A tryptophan on an exposed β-strand marked the binding site on the target, a GH25 family protein from Sphingobacterium. Around it lay other hydrophobic side chains, a lysine and several polar loop residues. A 74-residue minibinder met this surface with two helices and the loop between them.

Target sequence: MKNYTNYFFLTILGLLSWGAVSAHALWIESSPIAAKNKAHQVKIFYGEYATNEIESIDKWYSDVKDFKIILTSPSNKQIELSKSISGDHFESTFTPTEDGMYTLSVVHVAKDLGGTTKYEFSSTALVSVGDTNAALLNLPFCIQVQPKVHENGQMIEAVVLQDGKPVPDADLLVMSQEGWSKTFKADANGKVSFPAIWKGIYVLEAAVNKAESGQWHNKSYSKVWQGTTSSIIVQ

Starting binder: MSKKELIFDIAQIFSIKYNKKYGPPGDVYKALKETAKKNPKIGELLKKIDSLETDEEREKLYEEFKKEVEKAFK

Here is the predicted structure of the unmutated complex.
């Protein structure tokens, strides 16, 4: 009952006996504010945030545990961060040496198909050092939020983007640490706004399905599922 | 609807109606509090939230709250 019946978007993504696809997502937790020349912590989880489910790493779907996490600096230099296992999640660090906006990103195409569906997992986190201006991110699929610690009661704005462009009418699942969740439909500019009435970490999740055919590891697929997350901190 | 759903939906519908008339609220709690001072029925409804025990009661309160907010921002 736990993982199958409680999904709020694309609820067909459960663990079934054949071609089952996890309804779980990968998400990054990292403070949106960093101090220059100080180690900055990054955590990466897989599971279902709405139900407080964190999956053991050995149970992550397909090869998702082999994800790479990329740091993009304000000057657009990219590096792959090292990661290590800590309990049921991964940890990583980086030490920012520039002022500006850093982007943490995961884009991982699962090795295994689910039936005829190819699964693409992603997550994005912005980290600010000093004052920053955020241009729209040019990633395959992401949710962009301001890199700030939000105050309880403030309106939060999120933009759903694909290849640098807003995704109109996207479904955005918002999950609070308190166990509340809701699916919003983004406006024509890909935007969702909501009041942050609970404190804690929220995970935002979006997914799209595409009719696309091809070969992947010597197997035919006719659909692509893309999922993406971002997290925010409300204090 | 659950209590958490009611609390969120109240804040959201209020924010939408407030925004339409005044622009986005900077602090939803402060804006709600000030509006409730000027509109006693809204304050009365907010105080009832914790005492409601059924989904049906919460849905009824939500619809009444929505109507009162619409009147307040006409």
């Amino acid at each position: 009952m736990k993982n199958y019946t409680n999904y709020f978007f694309l609820t067909i993504l459960g663990l079934l006996s054949w071609g089952a696809v996890s309804a779980h997502a990968l998400w990054i937790e990292s403070s949106p504010i960093a101090a220059k020349n100080k180690a900055h912590q990054v955590k990466i989880f897989y599971g279902e945030y709405a139900t407080n489910e964190i999956e053991s790493i050995d149970k992550w779907y397909s090869d998702v545990k082999d994800f790479k996490i990329i740091l993009t600096s304000p000057s657009n230099k990219q590096i792959e961060l090292s990661k290590s296992i800590s309990g049921d999640h991964f940890e990583s660090t980086f030490t920012p040496t520039e002022d500006g906006m850093y982007t943490l990103s995961v884009v991982h195409v699962a090795k295994d198909l689910g039936g005829t569906t190819k699964y693409e997992f992603s997550s994005t986190a912005l980290v600010s050092v000093g004052d920053t201006n955020a241009a729209l991110l040019n990633l395959p699929f992401c949710i962009q939020v301001q890199p700030k610690v939000h105050e309880n009661g403030q309106m939060i704005e999120a933009v759903v983007l694909q290849d640098g462009k807003p995704v109109p009418d996207a479904d955005l699942l918002v999950m609070s640490q308190e166990g509340w969740s809701k699916t919003f439909k983004a406006d024509a500019n890909g935007k969702v706004s909501f009041p942050a009435i609970w404190k804690g970490i929220y995970v935002l999740e979006a997914a799209v399905n595409k009719a696309e055919s091809g070969q992947w590891h010597n197997k035919s697929y006719s659909k692509v599922w893309q999922g993406t997350t971002s997290s925010i901190i409300v204090q | 609807m659950s209590k958490k759903e009611l609390i969120f939906d109240i804040a959201q519908i209020f924010s939408i109606k407030y925004n339409k008339k005044y622009g986005p609220p900077g602090d939803v709690y402060k804006a709600l509090k000030e509006t409730a001072k000027k509109n006693p029925k809204i304050g009365e409804l907010l105080k009832k939230i914790d005492s409601l025990e059924t989904d049906e009661e919460r849905e009824k309160l939500y619809e009444e709250f929505k109507k009162e907010v619409e009147k307040a921002f006409k």

All structures and binding effects described here were computed, and experiments might show something different.

In the starting design, which was the first running best, binder helix 1 lay across target Trp180, Lys182, Phe184 and Trp198. The binder loop passed over target Met155, and the beginning of helix 2 met target Asn152, Gly153 and Ile197.

The first variant, Lys4→Glu + Gln12→Ile, altered helix 1. Binder Lys4 had hydrogen-bonded to the backbone of target Glu178 and rested against that residue, Trp180 and Trp198, while Gln12 had hydrogen-bonded to target Lys182 and touched Phe184. Predicted affinity decreased sharply, and no reliable bound arrangement emerged. An acid near Glu178 or the loss of a polar partner for Lys182 could each have been responsible.

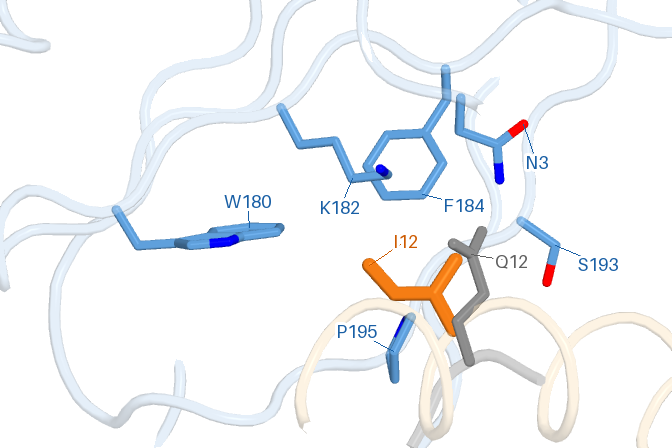
Gln12→Ile, with the old side chain in gray, the new one in orange, and target residues including Trp180, Lys182 and Phe184 in blue. Here and below, any dashes link polar atoms that lie close in one sampled model; only those that persist from model to model count as bonds in the text.

In the binder loop, Asp27→Gly replaced a residue that only grazed target Gly153. The substitution was computed to be strongly unfavorable, and the binder could no longer be placed with confidence. So faint a contact did not explain the loss, although the aspartate may have helped shape the turn into helix 2.

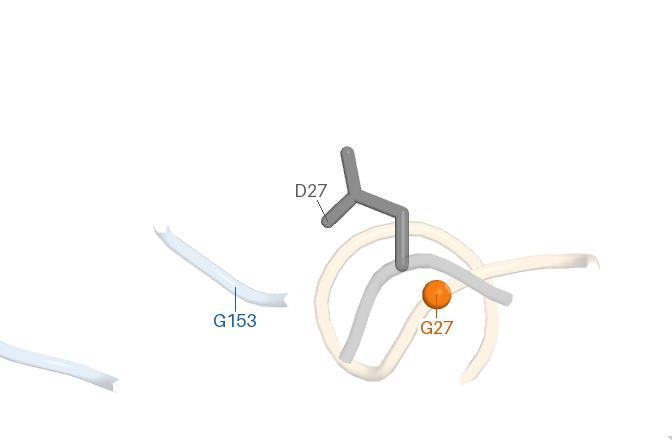
Asp27→Gly beside target Gly153, with the variant laid onto the earlier design's pose.

Ile7→His + Tyr29→His changed one residue in each helix. Both had leaned on target Ile197, and Tyr29 had also hydrogen-bonded to its backbone and touched target Asn152 and Gly153. Predicted affinity increased, and this variant became the running best. His7 scarcely reached Ile197, whereas His29 kept all three neighbors and formed a hydrogen bond to Asn152. The compact, polar imidazole may have suited this edge of the site, but the pair alone could not show which substitution helped.

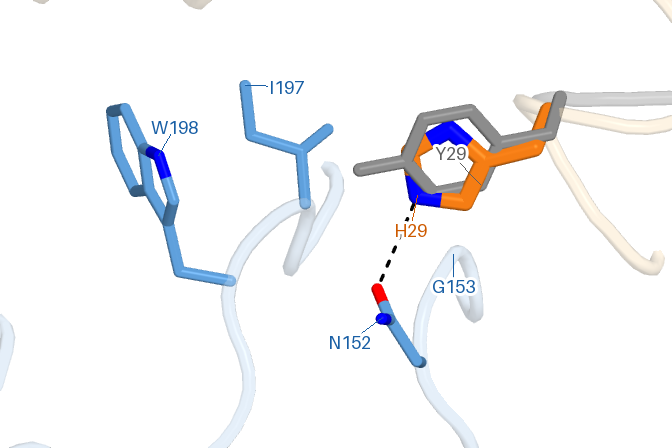
Tyr29→His among target Asn152, Gly153, Ile197 and Trp198.

Lys4→Tyr put an aromatic ring where the binder's lysine ran past target Trp180 and Trp198 to the backbone of Glu178. A large decrease in predicted affinity followed, with no dependable model of the complex. Lysine offers a flexible hydrocarbon stem to aromatic rings and a charged tip to a carbonyl, a combination that rigid tyrosine probably could not reproduce.

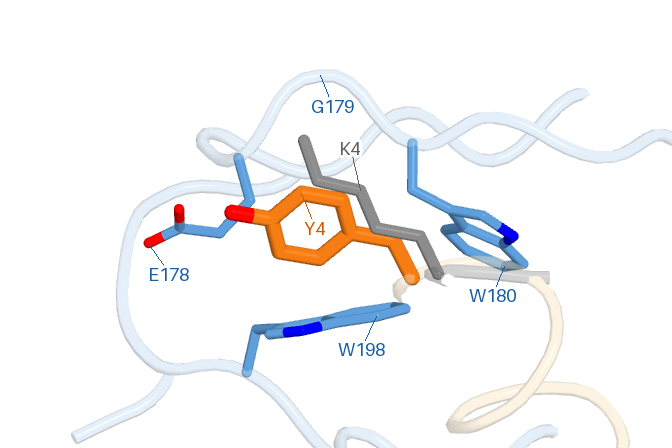
Lys4→Tyr near target Glu178, Trp180 and Trp198.

Further along helix 1, Asp9→Ser replaced the binder's salt-bridge partner for target Lys182. This was computed to be highly unfavorable, and the binding geometry became uncertain. Short, neutral serine presumably could not stand in for a carboxylate opposite the lysine's positive charge.

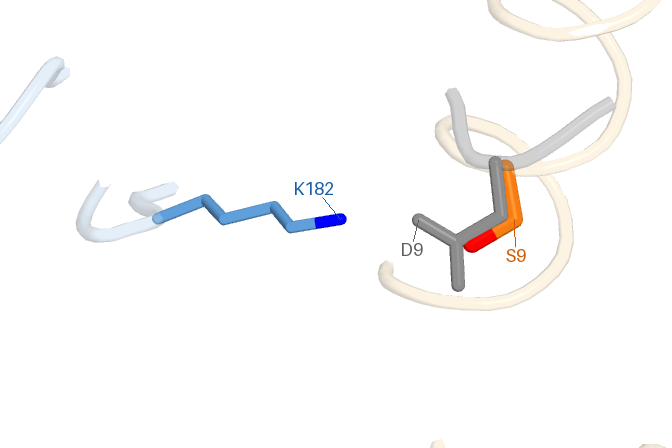
Asp9→Ser opposite target Lys182.

The next substitution, Pro25→Ile, fell where the binder loop rested on target Met155. It was computed to be favorable and joined the two histidines in the running best. Ile25 touched the same methionine, so no new partner accounted for the gain. Its branched hydrocarbon may have fitted Met155 more closely, or removing proline may have relaxed the loop.

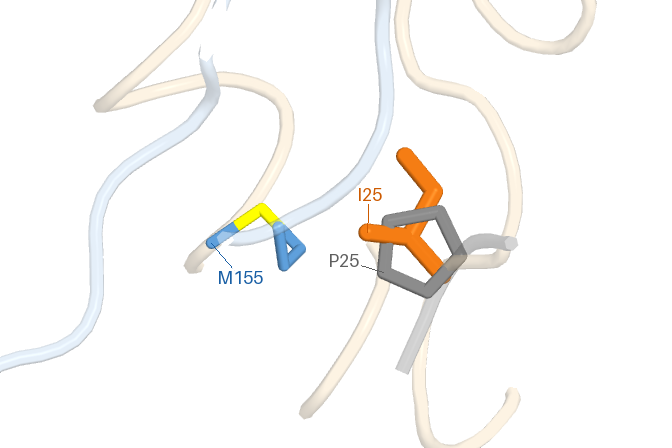
Pro25→Ile beside target Met155.

Lys4→Pro exchanged the binder residue that contacted target Glu178, Trp180 and Trp198. Predicted affinity decreased steeply. Pro4 still touched both tryptophans but lost all contact with Glu178, including the hydrogen bond, and binder Phe8 parted from target Ile197. Hydrophobic contact alone therefore seemed insufficient here, although proline may also have disturbed the start of the helix.

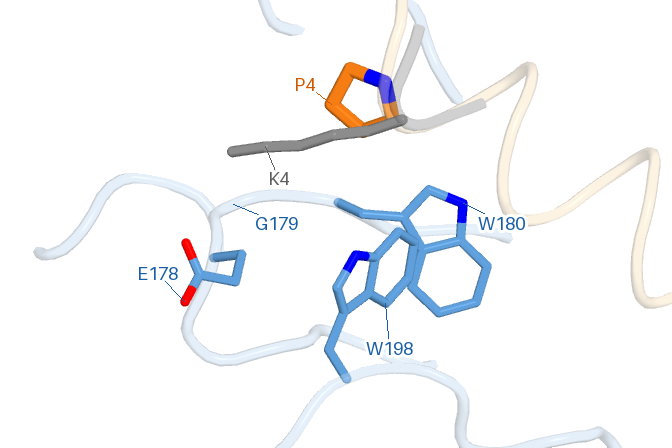
Lys4→Pro with target Glu178, Gly179, Trp180 and Trp198.

Asp27→Ser shortened a binder loop residue that now lightly brushed target Asn152 and Gly153. The computed effect was strongly unfavorable. Ser27 brushed the same residues, but contacts shifted elsewhere. Binder His29 lost its hydrogen bond to target Asn152, and binder Phe8 and Gln12 drew away from target Ile197 and Pro195, respectively. New contacts from binder Ala11 to target Pro195 and from binder Val28 to target Met155 evidently did not compensate. Position 27 appeared to influence how both helices were seated.

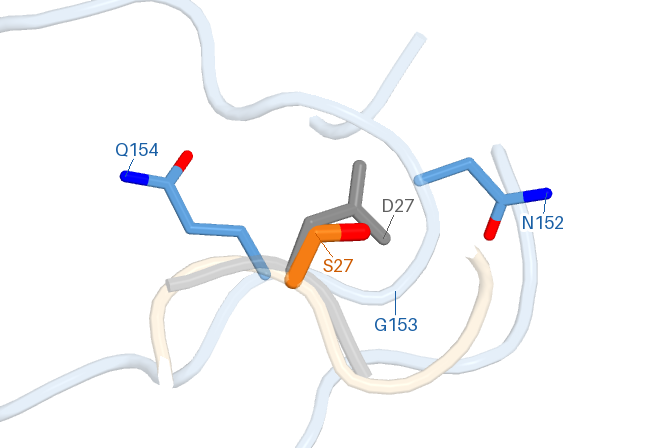
Asp27→Ser near target Asn152, Gly153 and Gln154, with the old binder laid onto the new pose.

Asp27→Asn converted the same aspartate, at the fringe of target Asn152 and Gly153, to its amide. Predicted affinity increased, and Asn27 entered the running best. It hydrogen-bonded to the backbone of Asn152 and settled against Gly153. Binder Lys30 also gained a salt bridge with target Glu151, while binder Gln12 lost contact with target Pro195. Unlike glycine and serine, asparagine preserves the shape of aspartate, and it adds a hydrogen-bond donor. Removing a negative charge near Glu151 may have helped as well.

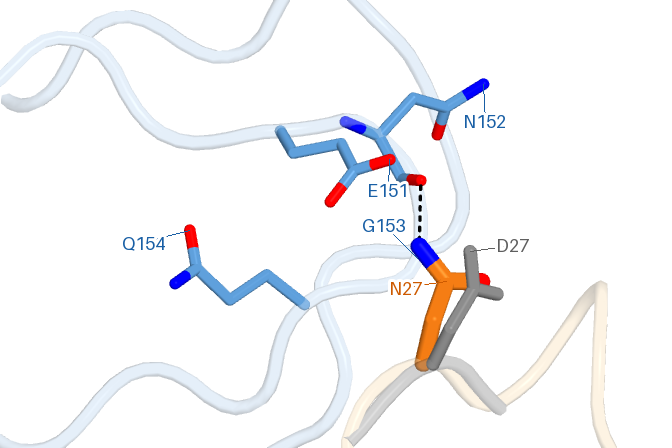
Asp27→Asn alongside target Glu151, Asn152, Gly153 and Gln154.

Two binder lysines changed in Lys4→Arg + Lys30→Tyr. The first had joined target Glu178 and the two tryptophans, and the second had paired with target Glu151. Together the substitutions were computed to be very unfavorable, leaving no trustworthy placement of the binder. Tyrosine could not keep the salt bridge, and the broad tip of arginine may have fitted poorly despite its charge, but the two effects could not be separated.

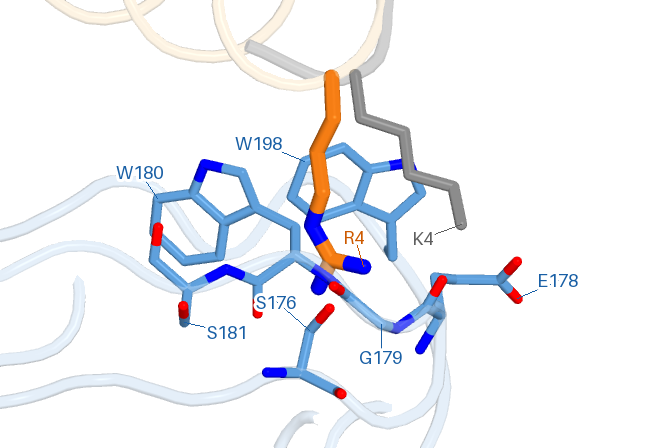
Lys4→Arg near target Glu178, Trp180 and Trp198, with the variant laid onto the earlier design's pose.

Lys4→Asp + Glu5→Lys reversed adjacent charges on helix 1, where Lys4 reached the backbone of target Glu178 and Glu5 skimmed target Trp180. Predicted affinity decreased greatly. Asp4 retained only target Trp198, and Lys5 found no consistent partner. On helix 2, Val28 lost target Pro195, and His29 lost a hydrogen bond that it made to the backbone of target Ile197 in the running best. A short acid was probably a poor replacement for Lys4, though Lys5 may have contributed.

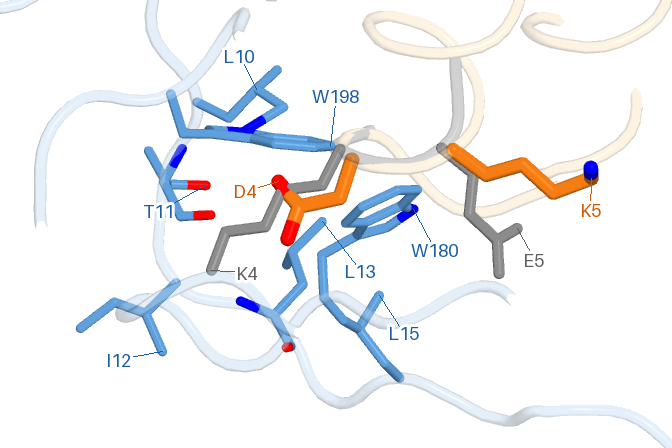
Lys4→Asp + Glu5→Lys with target residues including Trp180 and Trp198, the old binder laid onto the new pose.

His29→Tyr restored the binder's original residue where histidine touched target Gly153 and hydrogen-bonded to both Asn152 and the Ile197 backbone. The reversion was computed to be unfavorable. Tyr29 kept the packing and the bond to Ile197 but lost the bond to Asn152, and a new backbone hydrogen bond between binder Gly26 and target Met155 did not make up the difference. This single substitution showed that histidine was preferred in its own right, plausibly because it engaged Asn152.

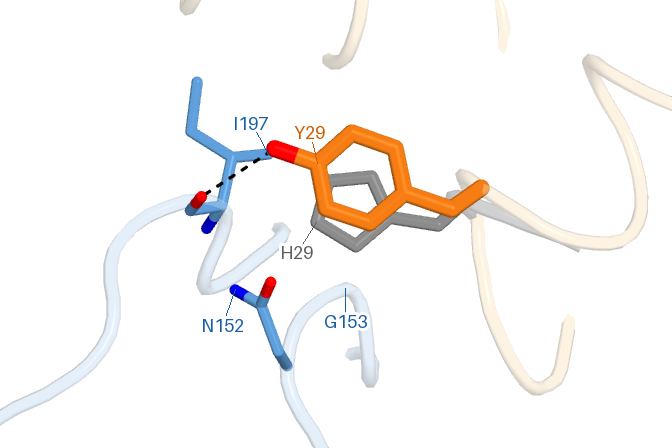
His29→Tyr among target Asn152, Gly153 and Ile197, with the old binder laid onto the new pose.

In His7→Val + Ile25→Tyr, the binder's histidine had made only glancing contact with target Ile197 and Trp198, and its isoleucine had lain against target Met155. Predicted affinity decreased. Val7 and binder Ala11 now packed against Ile197 and Tyr25 stayed on Met155, but the salt bridge from binder Lys30 to target Glu151 disappeared. That loss may have outweighed the added hydrophobic contact, though it could not be traced to either substitution alone.

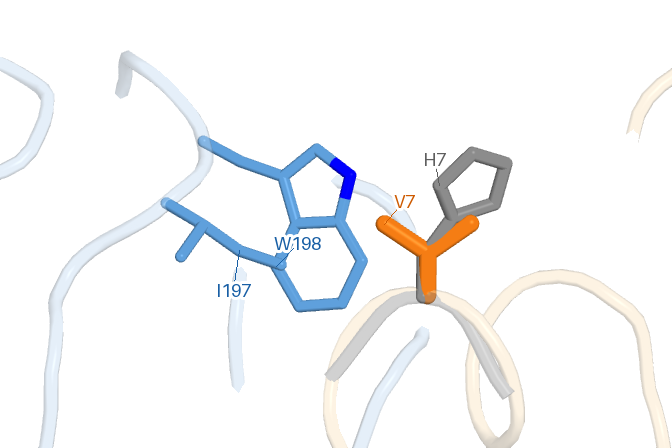
His7→Val beside target Ile197 and Trp198.

Phe8→Ile altered the helix 1 residue surrounded by target Trp180, Lys182, Phe184, Pro195, Ile197 and Trp198. It was computed to be severely unfavorable, and no convincing complex was obtained. Although hydrophobic, isoleucine probably lacked the reach and flat face needed to fill this aromatic pocket.

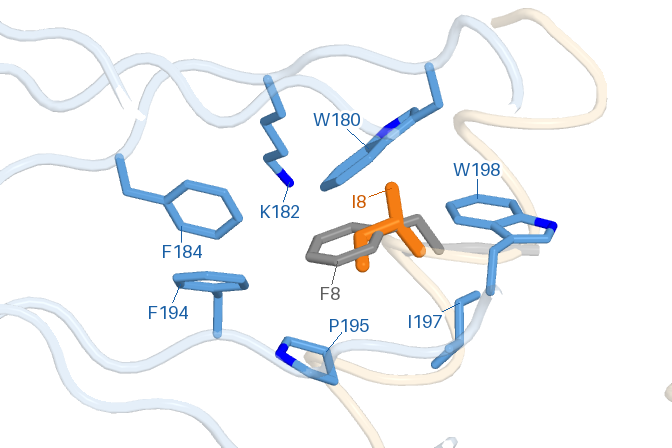
Phe8→Ile amid target residues including Trp180, Phe184, Pro195 and Trp198.

Phe8→Lys put a long, charged side chain in place of the binder ring lodged among target Trp180, Phe184 and Trp198. Predicted affinity decreased by a wide margin, and the binder's position was left unresolved. Besides removing the ring, the substitution would likely have buried a positive charge next to target Lys182.

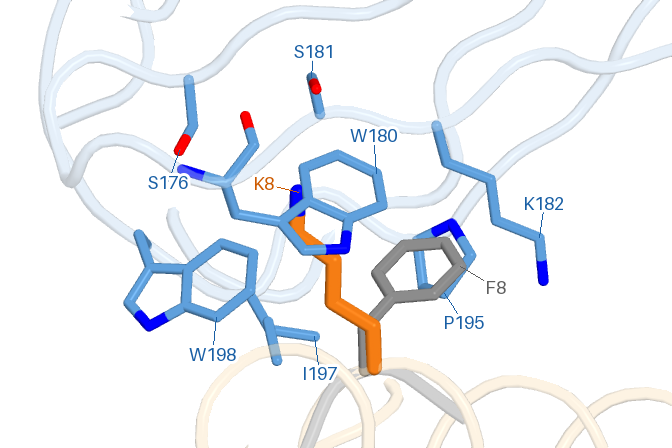
Phe8→Lys near target Trp180, Lys182 and Trp198, with the variant laid onto the earlier design's pose.

The best design overall carried Ile7→His + Pro25→Ile + Asp27→Asn + Tyr29→His. Its predicted affinity had increased greatly over the start, and its interface was modelled with confidence.

Final binder: MSKKELHFDIAQIFSIKYNKKYGPIGNVHKALKETAKKNPKIGELLKKIDSLETDEEREKLYEEFKKEVEKAFK

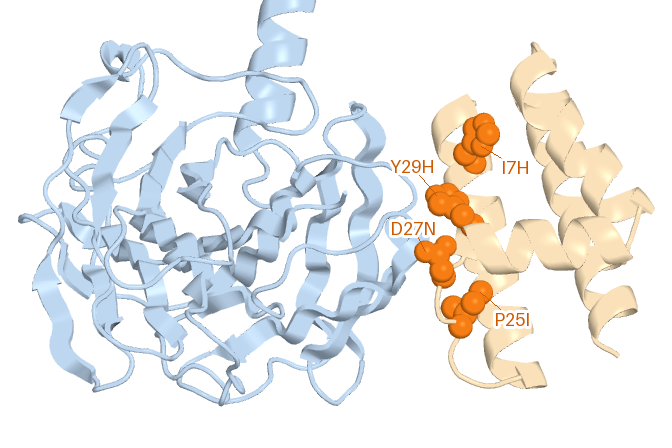
The final complex, with the target in pale blue, the binder in pale orange and the side chains that differ from the start as orange spheres.

On helix 1, the predictions favored phenylalanine at position 8 for the target's aromatic pocket, lysine at 4 to pass Trp180 and Trp198 and reach the Glu178 backbone, and an acid at 9 to pair with target Lys182. Binder Gln12 also bonded to that lysine, but neither it nor position 7 was varied alone. In the loop and helix 2, the predictions favored isoleucine at 25 against target Met155, with asparagine at 27 and histidine at 29 to hydrogen-bond to target Asn152. The backbone of binder Val28 paired with target Gly153, and binder Lys30 met target Glu151. The changes to avoid, by these predictions, were replacing Lys4 or Phe8, removing the charge at 9, shrinking residue 27 despite its faint initial contacts, and returning to tyrosine at 29.